Fitting a nanobody to a helical surface of an amidohydrolase

A protein surface that mixes carboxylates with hydrocarbon poses a problem for any binder. Covering nonpolar side chains releases ordered water, but covering a charge is costly unless a new partner replaces the water it loses. The target here, an amidohydrolase from an unclassified Rhodanobacter (possibly a single domain of it), offers such a surface on its helices and adjoining loops. The binder is a nanobody of 123 residues. All structures and effects described are computed predictions, and none has been confirmed by experiment.

Target sequence: MFATREELQRRLIKLEANMPWLVKEYPDKAHFYPEFSSYADEITGKASPEDVEWATSELSRILIKFGVVDDFAP

Starting nanobody: QVQLVESGGGLVQAGGSLRLSCAASGATVSDYVWTWFRQAPGKEREFVAAVISKLGFTTYLPSVKGRFTISRDNAKNTVYLQMSSLKPEDTAVYYCGGAERSSYPGRNRKIYWGQGTQVTVSS

A model of the two together, with the target as the first chain:
């Protein structure tokens, strides 16, 4: 059963709010990504086929915002 | 017991391509978060790519994005790193890493590492 886009958006907002703690707690990416994946699975794993691309784009945006991935170099 | 074995490294000219493999045993690929790291002599280990969700969400070091692709084959229990447009600065030992995903964070989450495979890119 797929979550609605509104539910996925709420989960993304919660993840984004928790990112400062996650980044501080797990500065090594080998430890960070397994912890992040718990949140990501509850988002992309519940997304409909129509929402998966948007949800993964949002996860990427969050990682870039908090400096985990520098996808937008100057 | 989880064991990871990398292969596919070698010497290649700049602009060339290589495909690294990480064969896993004792682990179900979809239950693990898979990463590739690299380490050049005298430098710290550097994150390269990860597959971080059950549906295959991937993320990359910016300098390799568009050139490298991480993927997995659940049937072969293998994770790949396809590298193209290789540059001398990509020269390093490449390590695959795996961590079991969990519903709850744990202080003692075990990270499994392979022994590494050398990639050398000549100018």
């Amino acid at each position: 059963m797929f979550a609605t886009r509104e539910e996925l958006q709420r989960r993304l907002i919660k993840l984004e709010a928790n990112m400062p703690w996650l980044v501080k707690e797990y500065p090594d990416k080998a430890h960070f990504y397994p912890e992040f994946s718990s949140y990501a699975d509850e988002i992309t794993g519940k997304a409909s086929p129509e929402d998966v691309e948007w949800a993964t784009s949002e996860l990427s945006r969050i990682l870039i915002k908090f400096g985990v991935v520098d996808d937008f170099a100057p | 017991q989880v064991q990871l074995v990398e292969s596919g490294g070698g010497l290649v000219q700049a602009g060339g391509s290589l495909r690294l493999s990480c064969a896993a045993s004792g682990a179900t690929v979809s239950d693990y978060v898979w990463t590739w790291f690299r380490q050049a002599p005298g430098k710290e280990r550097e994150f390269v790519a990860a597959v971080i969700s059950k549906l295959g969400f991937t993320t990359y070091l910016p300098s390799v994005k568009g050139r490298f692709t991480i993927s997995r084959d659940n049937a072969k229990n293998t994770v790949y790193l396809q590298m193209s447009s290789l540059k001398p600065e990509d020269t390093a030992v490449y390590y695959c890493g795996g961590a079991e995903r969990s519903s709850y964070p744990g202080r003692n989450r075990k990270i499994y590492w392979g022994q590494g495979t050398q990639v050398t890119v000549s100018s």

Positions are numbered sequentially along each chain, without an antibody numbering scheme. In the starting model, the nanobody's V33, F47, A50 and I52 gather around the target's Y33. Its CDR2 loop reaches the target helix bearing T56 to L63, while CDR3 runs along the stretch from A30 to D41. Each step edits the working design, meaning the best nanobody so far, and is compared with it.

Step 1 combines A to V at position 50 and K to A at position 54, both in CDR2, with G to R at position 106 in CDR3. The set is computed to be neutral. V50 rests on the target's Y33 as alanine did. A54 gives up a backbone hydrogen bond to the target's D41, while R106 gains one to E35, and the binder's R101 loses its hydrogen bond to S37. Gains and losses may cancel, and the working design stands.

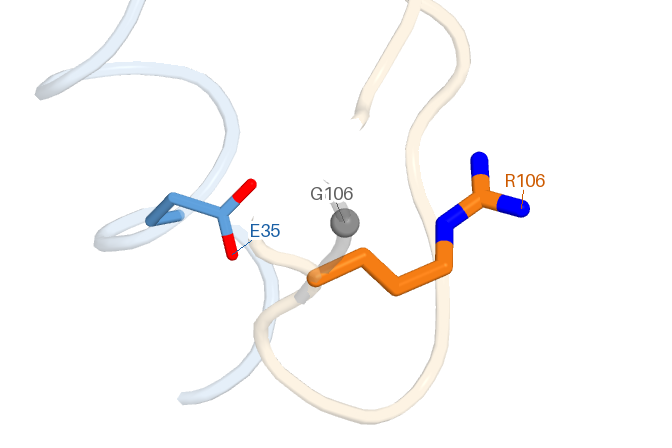
G to R at binder position 106 beside the target's E35, with the old residue in gray, the new one in orange and target residues in blue. The close-ups each come from a single predicted structure, whose polar contacts are dashed; the description keeps to bonds found in a majority of the models.

Step 2 changes S to F at position 53 in CDR2, which is computed to be unfavorable. The serine only grazes the target's D41 and T44, and with phenylalanine the nanobody has no reliable placement. The contacts do not explain why, and the edit is dropped.

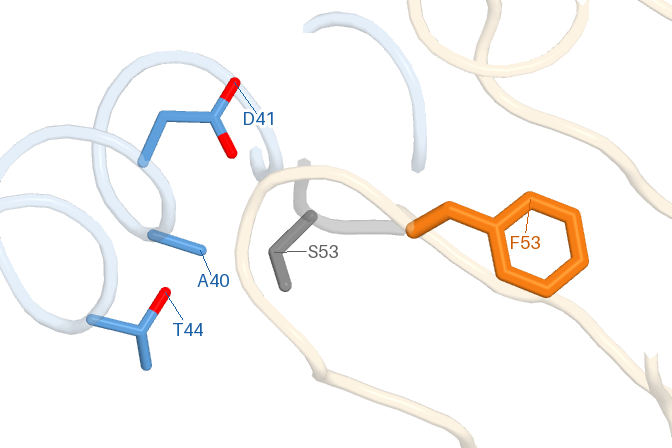
S to F at position 53, overlaid on the earlier pose, with the target's A40, D41 and T44.

Step 3 makes two CDR3 edits, R to F at position 101 and I to V at position 111. Together they are computed to be unfavorable. R101 had a hydrogen bond to the target's S37 and a salt bridge to D41, and I111 lay against A30 and H31. The variant's pose is too uncertain to read. Removing a charged partner for D41 may matter, but neither edit is tested alone, and the pair is set aside.

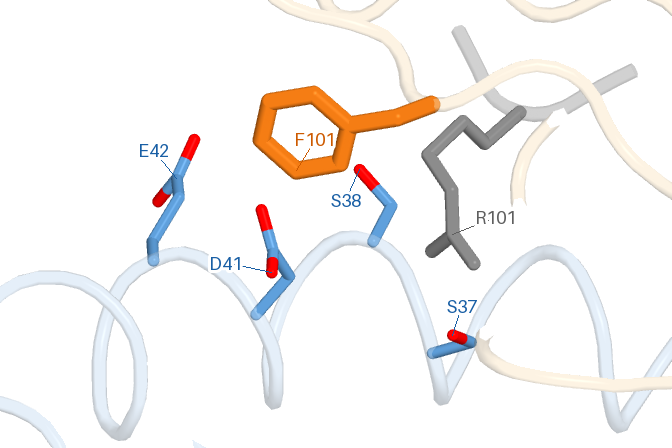
R to F at position 101, with the target's S37, S38, D41 and E42.

In step 4, S to R at position 53 accompanies R to S at position 101, and the computed effect is unfavorable. Serine is too short and uncharged to reproduce the bridge to the target's D41. An arginine in CDR2 near that same carboxylate apparently does not compensate, although no dependable pose emerges to show why. The working design is unchanged.

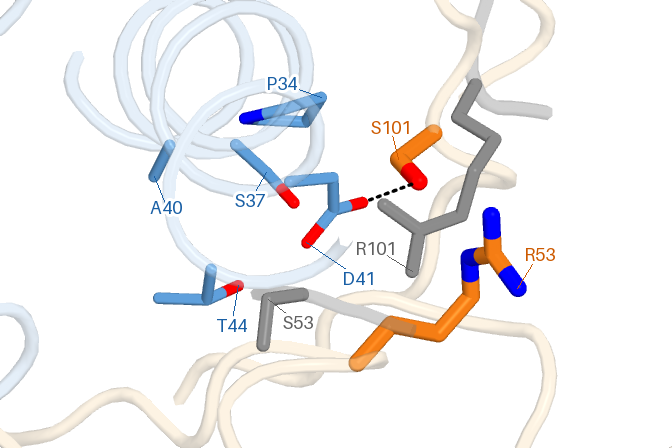
R to S at position 101 and S to R at position 53, with the target's P34, S37, A40, D41 and T44.

Step 5 tries R to I at position 101 alone and is computed to make little difference. The salt bridge goes, but isoleucine settles against the target's S37 and S38 and makes a backbone hydrogen bond to S38. The binder's K54 now leans on D41, while I52 leaves F36. The edit is not kept, yet it suggests that nonpolar contact can stand in for charge at position 101.

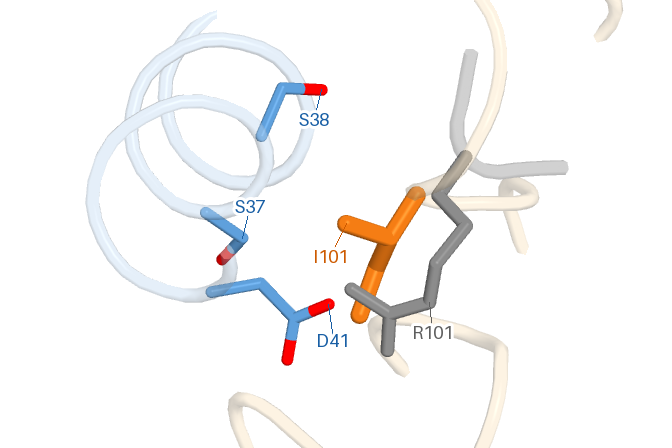
R to I at position 101, with the target's S37, S38 and D41.

Step 6 pairs S to Y at position 53 with P to K at position 105 in CDR3. The computed result is neutral. Y53 finds no lasting contact, and K105, like the proline, only brushes the target's E35. A backbone hydrogen bond to the target's S38 passes from the binder's S102 to R101, which loses its bond to S37. Since tyrosine is tolerated here, ring size alone seems a poor explanation of step 2. Neither edit is retained.

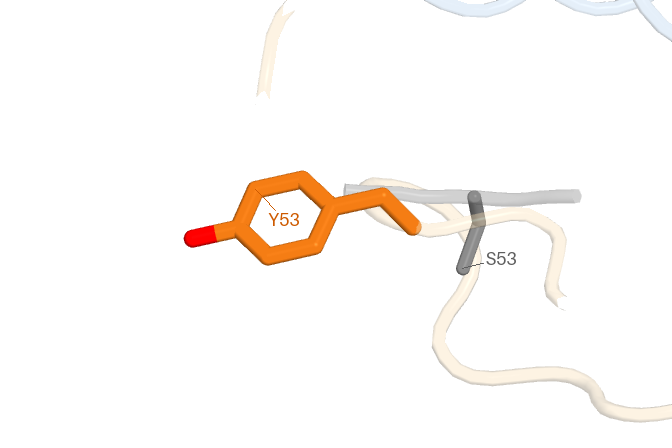
S to Y at position 53, with the old binder overlaid on the new pose and no target residue near enough to draw.

For step 7, T to A at position 59 in CDR2 and S to G at position 102 in CDR3 are computed to have no appreciable effect. A59 still meets the target's Y33 but no longer reaches V69, and G102 loses the backbone hydrogen bond to S38. Those lost contacts appear dispensable in this setting. The starting nanobody remains the working design.

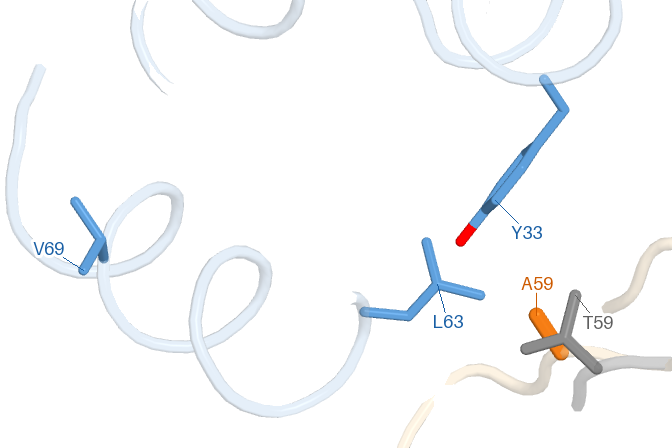
T to A at position 59, with the target's Y33, L63 and V69.

Step 8 brings F to L at position 57 in CDR2 and S to K at position 102, a combination computed to be favorable. F57 spread across the target's T56, L59, S60 and L63, whereas leucine keeps only T56. K102 preserves the backbone hydrogen bond to S38, and the binder's R101 loses its bond to S37. The contacts do not account for the gain. A smaller side chain may seat CDR2 more easily, or the added positive charge may suit the acidic surface. Both edits enter the working design.

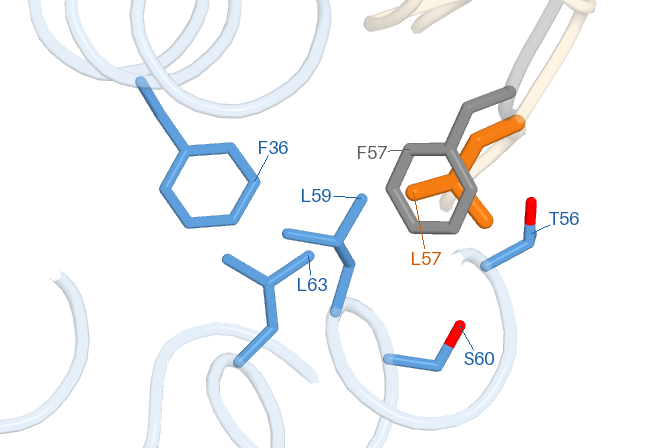
F to L at position 57, with the target's F36, T56, L59, S60 and L63.

Step 9 joins K to V at position 54 with R to F at position 101 and I to V at position 111. This set is computed to be favorable and is carried forward. V54 trades a backbone hydrogen bond for close contact with the target's S37, A40 and D41. F101 covers P34, S37 and D41 and hydrogen bonds through the backbone to S38, while V111 touches A30 as well as H31. The binder's L55 shifts from the target's T44 to L59, and contacts from its I52 to F36 and T59 to Y33 weaken or vanish.

The salt bridge to the target's D41 survives because K102 takes it over. This may be why two edits that fared poorly in step 3 are now acceptable: a neighbor supplies the charge, leaving position 101 free to cover the helix. However, positions 54 and 57 also differ from that step, so the credit cannot be divided.

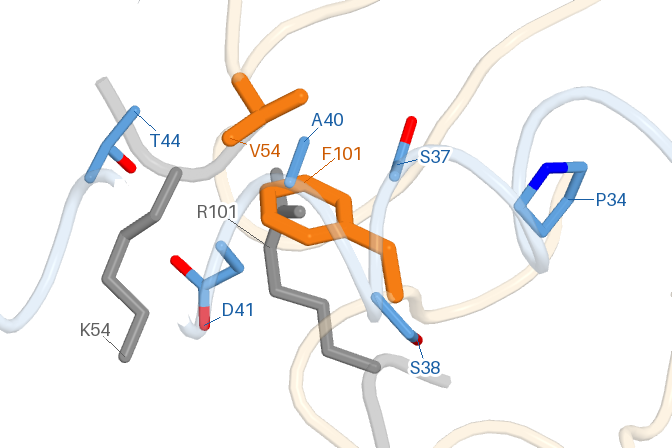
R to F at position 101 and K to V at position 54, with the target's P34, S37, S38, A40, D41 and T44.

Step 10 introduces V to R at position 54, L to G at position 55 and F to R at position 101. It is computed to be strongly unfavorable. Both arginines engage the target's D41, but the broader cover from V54 and F101 is gone, and glycine abandons the target's T56 and L59. The nanobody shifts, picking up contacts with K29, F36 and L59 elsewhere while its K102 loses D41 and its S103 loses S38. Crowding positive charges around one carboxylate seems a poor exchange for nonpolar fit, and the edits are discarded.

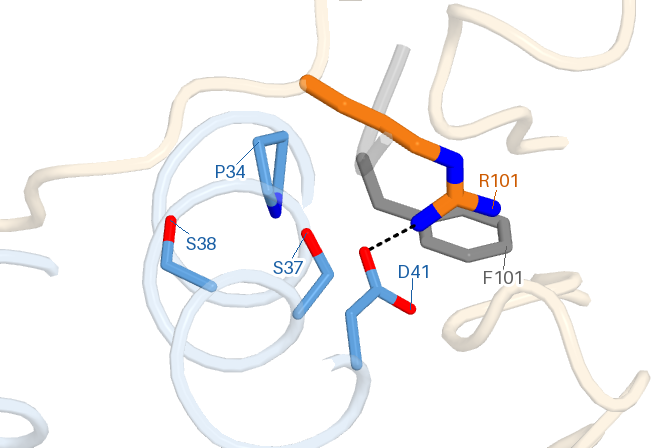
F to R at position 101, with the target's P34, S37, S38 and D41.

Step 11 tests T to R at position 35 in CDR1, with Y to D at position 104 and R to M at position 107 in CDR3. The computed effect is strongly unfavorable. T35 only skimmed the target's A30, Y104 lay loosely by S38 and E42, and R107 had no persistent partner, yet the variant has no trustworthy pose. Arginine may be too long for the space near A30, or aspartate may repel E42. The causes cannot be separated, and the working design stands.

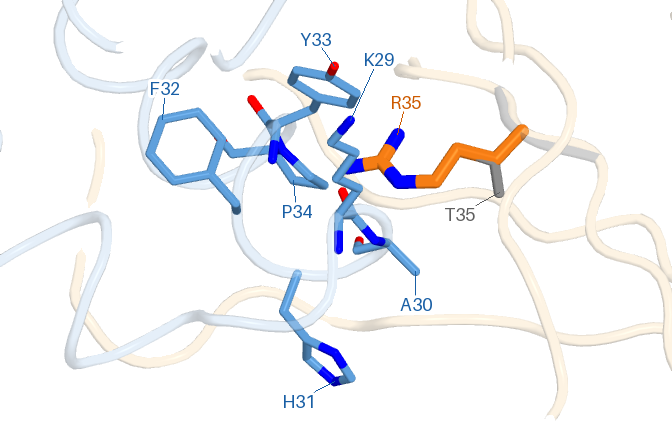
T to R at position 35, overlaid on the earlier pose, with the target's K29, A30, H31, F32, Y33 and P34.

In step 12, T to Q at position 35, K to R at position 102 and Y to S at position 104 are computed to be neutral overall. Q35 adds a hydrogen bond to the backbone of the target's K29, which the binder's F37 also touches. R102 keeps the salt bridge to D41 but lies less closely against it, and S104 is as loosely engaged as the tyrosine. Either basic residue appears able to serve D41. None of these edits is adopted.

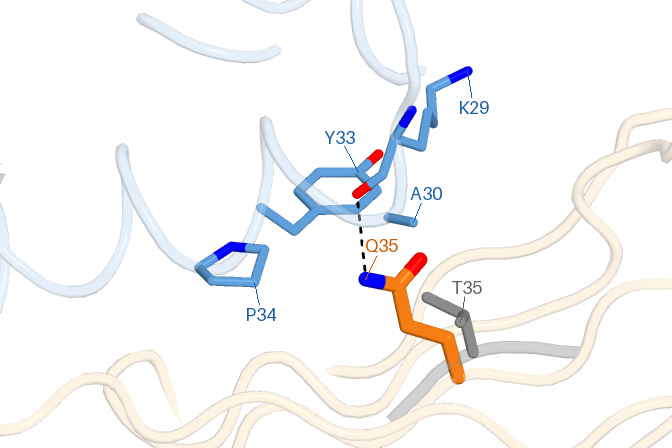
T to Q at position 35, with the target's K29, A30, Y33 and P34.

Step 13 changes I to Y at position 52 in CDR2 and is computed to be strongly unfavorable. Isoleucine sits against the target's Y33, and with tyrosine the model cannot settle on a placement. A long, rigid ring with a polar tip probably does not fit where a compact aliphatic group does. I52 stays.

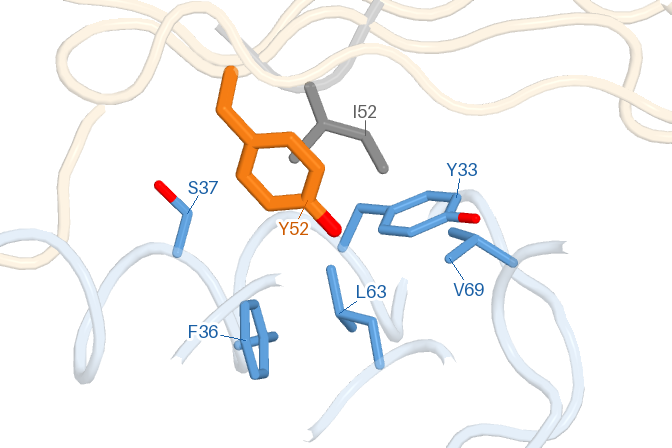
I to Y at position 52, with the target's Y33, F36, S37, L63 and V69.

Step 14, L to E at position 57, is computed to be strongly unfavorable. By now the leucine makes only glancing contact with the target's S60 and L63, but glutamate leaves the pose undetermined. A carboxylate here would probably lose water beside a nonpolar patch without gaining a partner, a cost that neither leucine nor phenylalanine pays. Even a light contact can restrict the chemistry allowed, and L57 is kept.

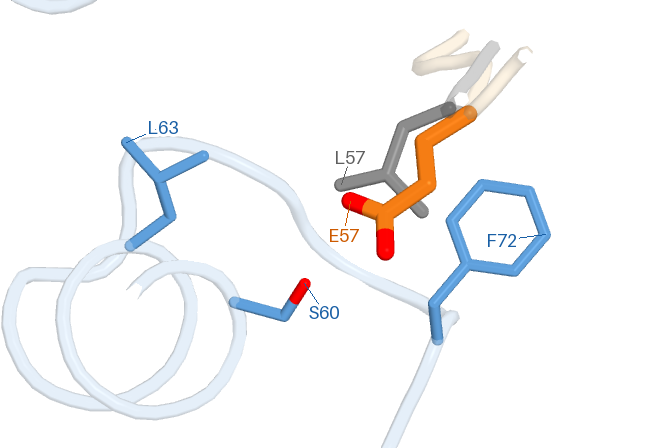
L to E at position 57, overlaid on the earlier pose, with the target's S60, L63 and F72.

Step 15 changes Y to F at position 104, and the edit is computed to be favorable. Where tyrosine hovered near the target's S38 and E42, phenylalanine lies firmly against S38, Y39 and E42. The binder's P105 gives up its contacts with S38 and Y39, and G106 loses a backbone hydrogen bond to E35. Removing the hydroxyl probably lets the ring sit closer without burying a polar group. F104 joins the working design.

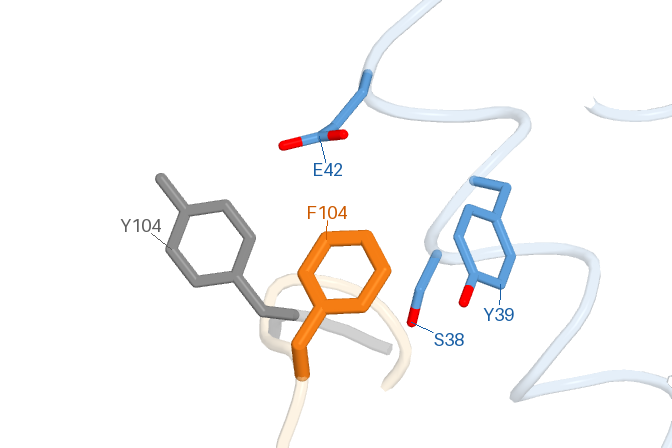
Y to F at position 104, with the target's S38, Y39 and E42.

Step 16 replaces I with L at position 52, for no clear computed change. Leucine meets the target's Y33 just as isoleucine does. Taken with step 13, this suggests that size and aliphatic character matter more here than the position of the branch. The working design keeps I52.

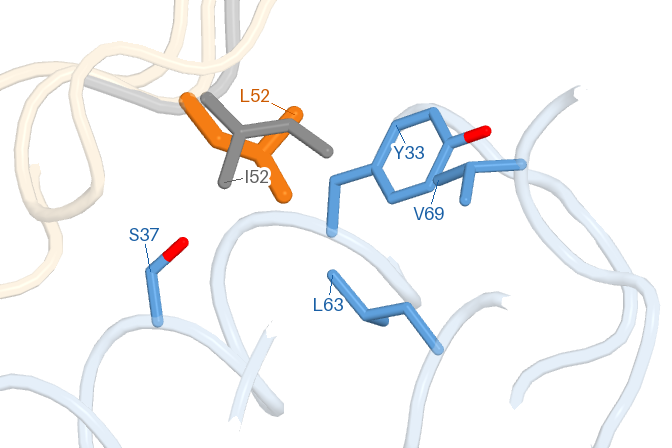
I to L at position 52, with the target's Y33, S37, L63 and V69.

The best design overall is the one reached in step 15, carrying V54, L57, F101, K102, F104 and V111. It is computed to be far more favorable than the starting nanobody, and its interface is predicted with confidence.

Final nanobody: QVQLVESGGGLVQAGGSLRLSCAASGATVSDYVWTWFRQAPGKEREFVAAVISVLGLTTYLPSVKGRFTISRDNAKNTVYLQMSSLKPEDTAVYYCGGAEFKSFPGRNRKVYWGQGTQVTVSS

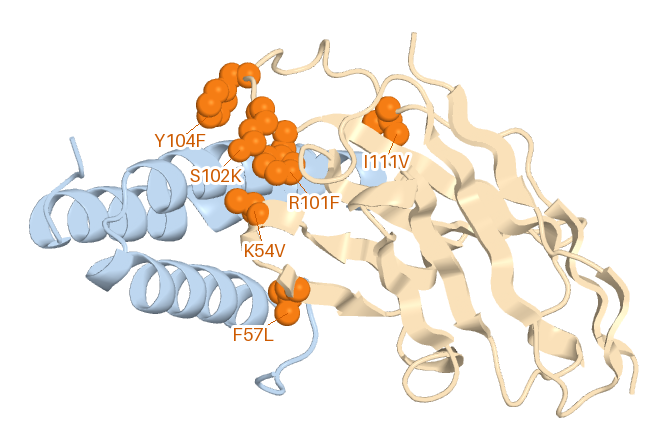
The final complex, with the target in pale blue, the binder in pale orange and side chains that differ from the start as orange spheres.

Against this target, the predictions favor broad nonpolar cover with a few well-placed positive charges. The binder's V33, F47, A50, I52 and T59 surround the target's Y33, with a medium aliphatic side chain preferred at position 52. Its F37, V111 and W113 cover the target's A30, and L55 reaches T56 and L59. Along the acidic helix, the favored design has valine at position 54 and phenylalanine at positions 101 and 104, of which only the gain at 104 is shown by a single edit. Lysine or arginine at position 102 pairs with the target's D41, and the binder's R109 pairs with E35.

The predictions argue against tyrosine at binder position 52, glutamate at 57 and phenylalanine at 53. Less directly, because the edits came in groups, they discourage arginine at 35, aspartate at 104, glycine at 55 and trading nonpolar cover for extra arginines around the target's D41.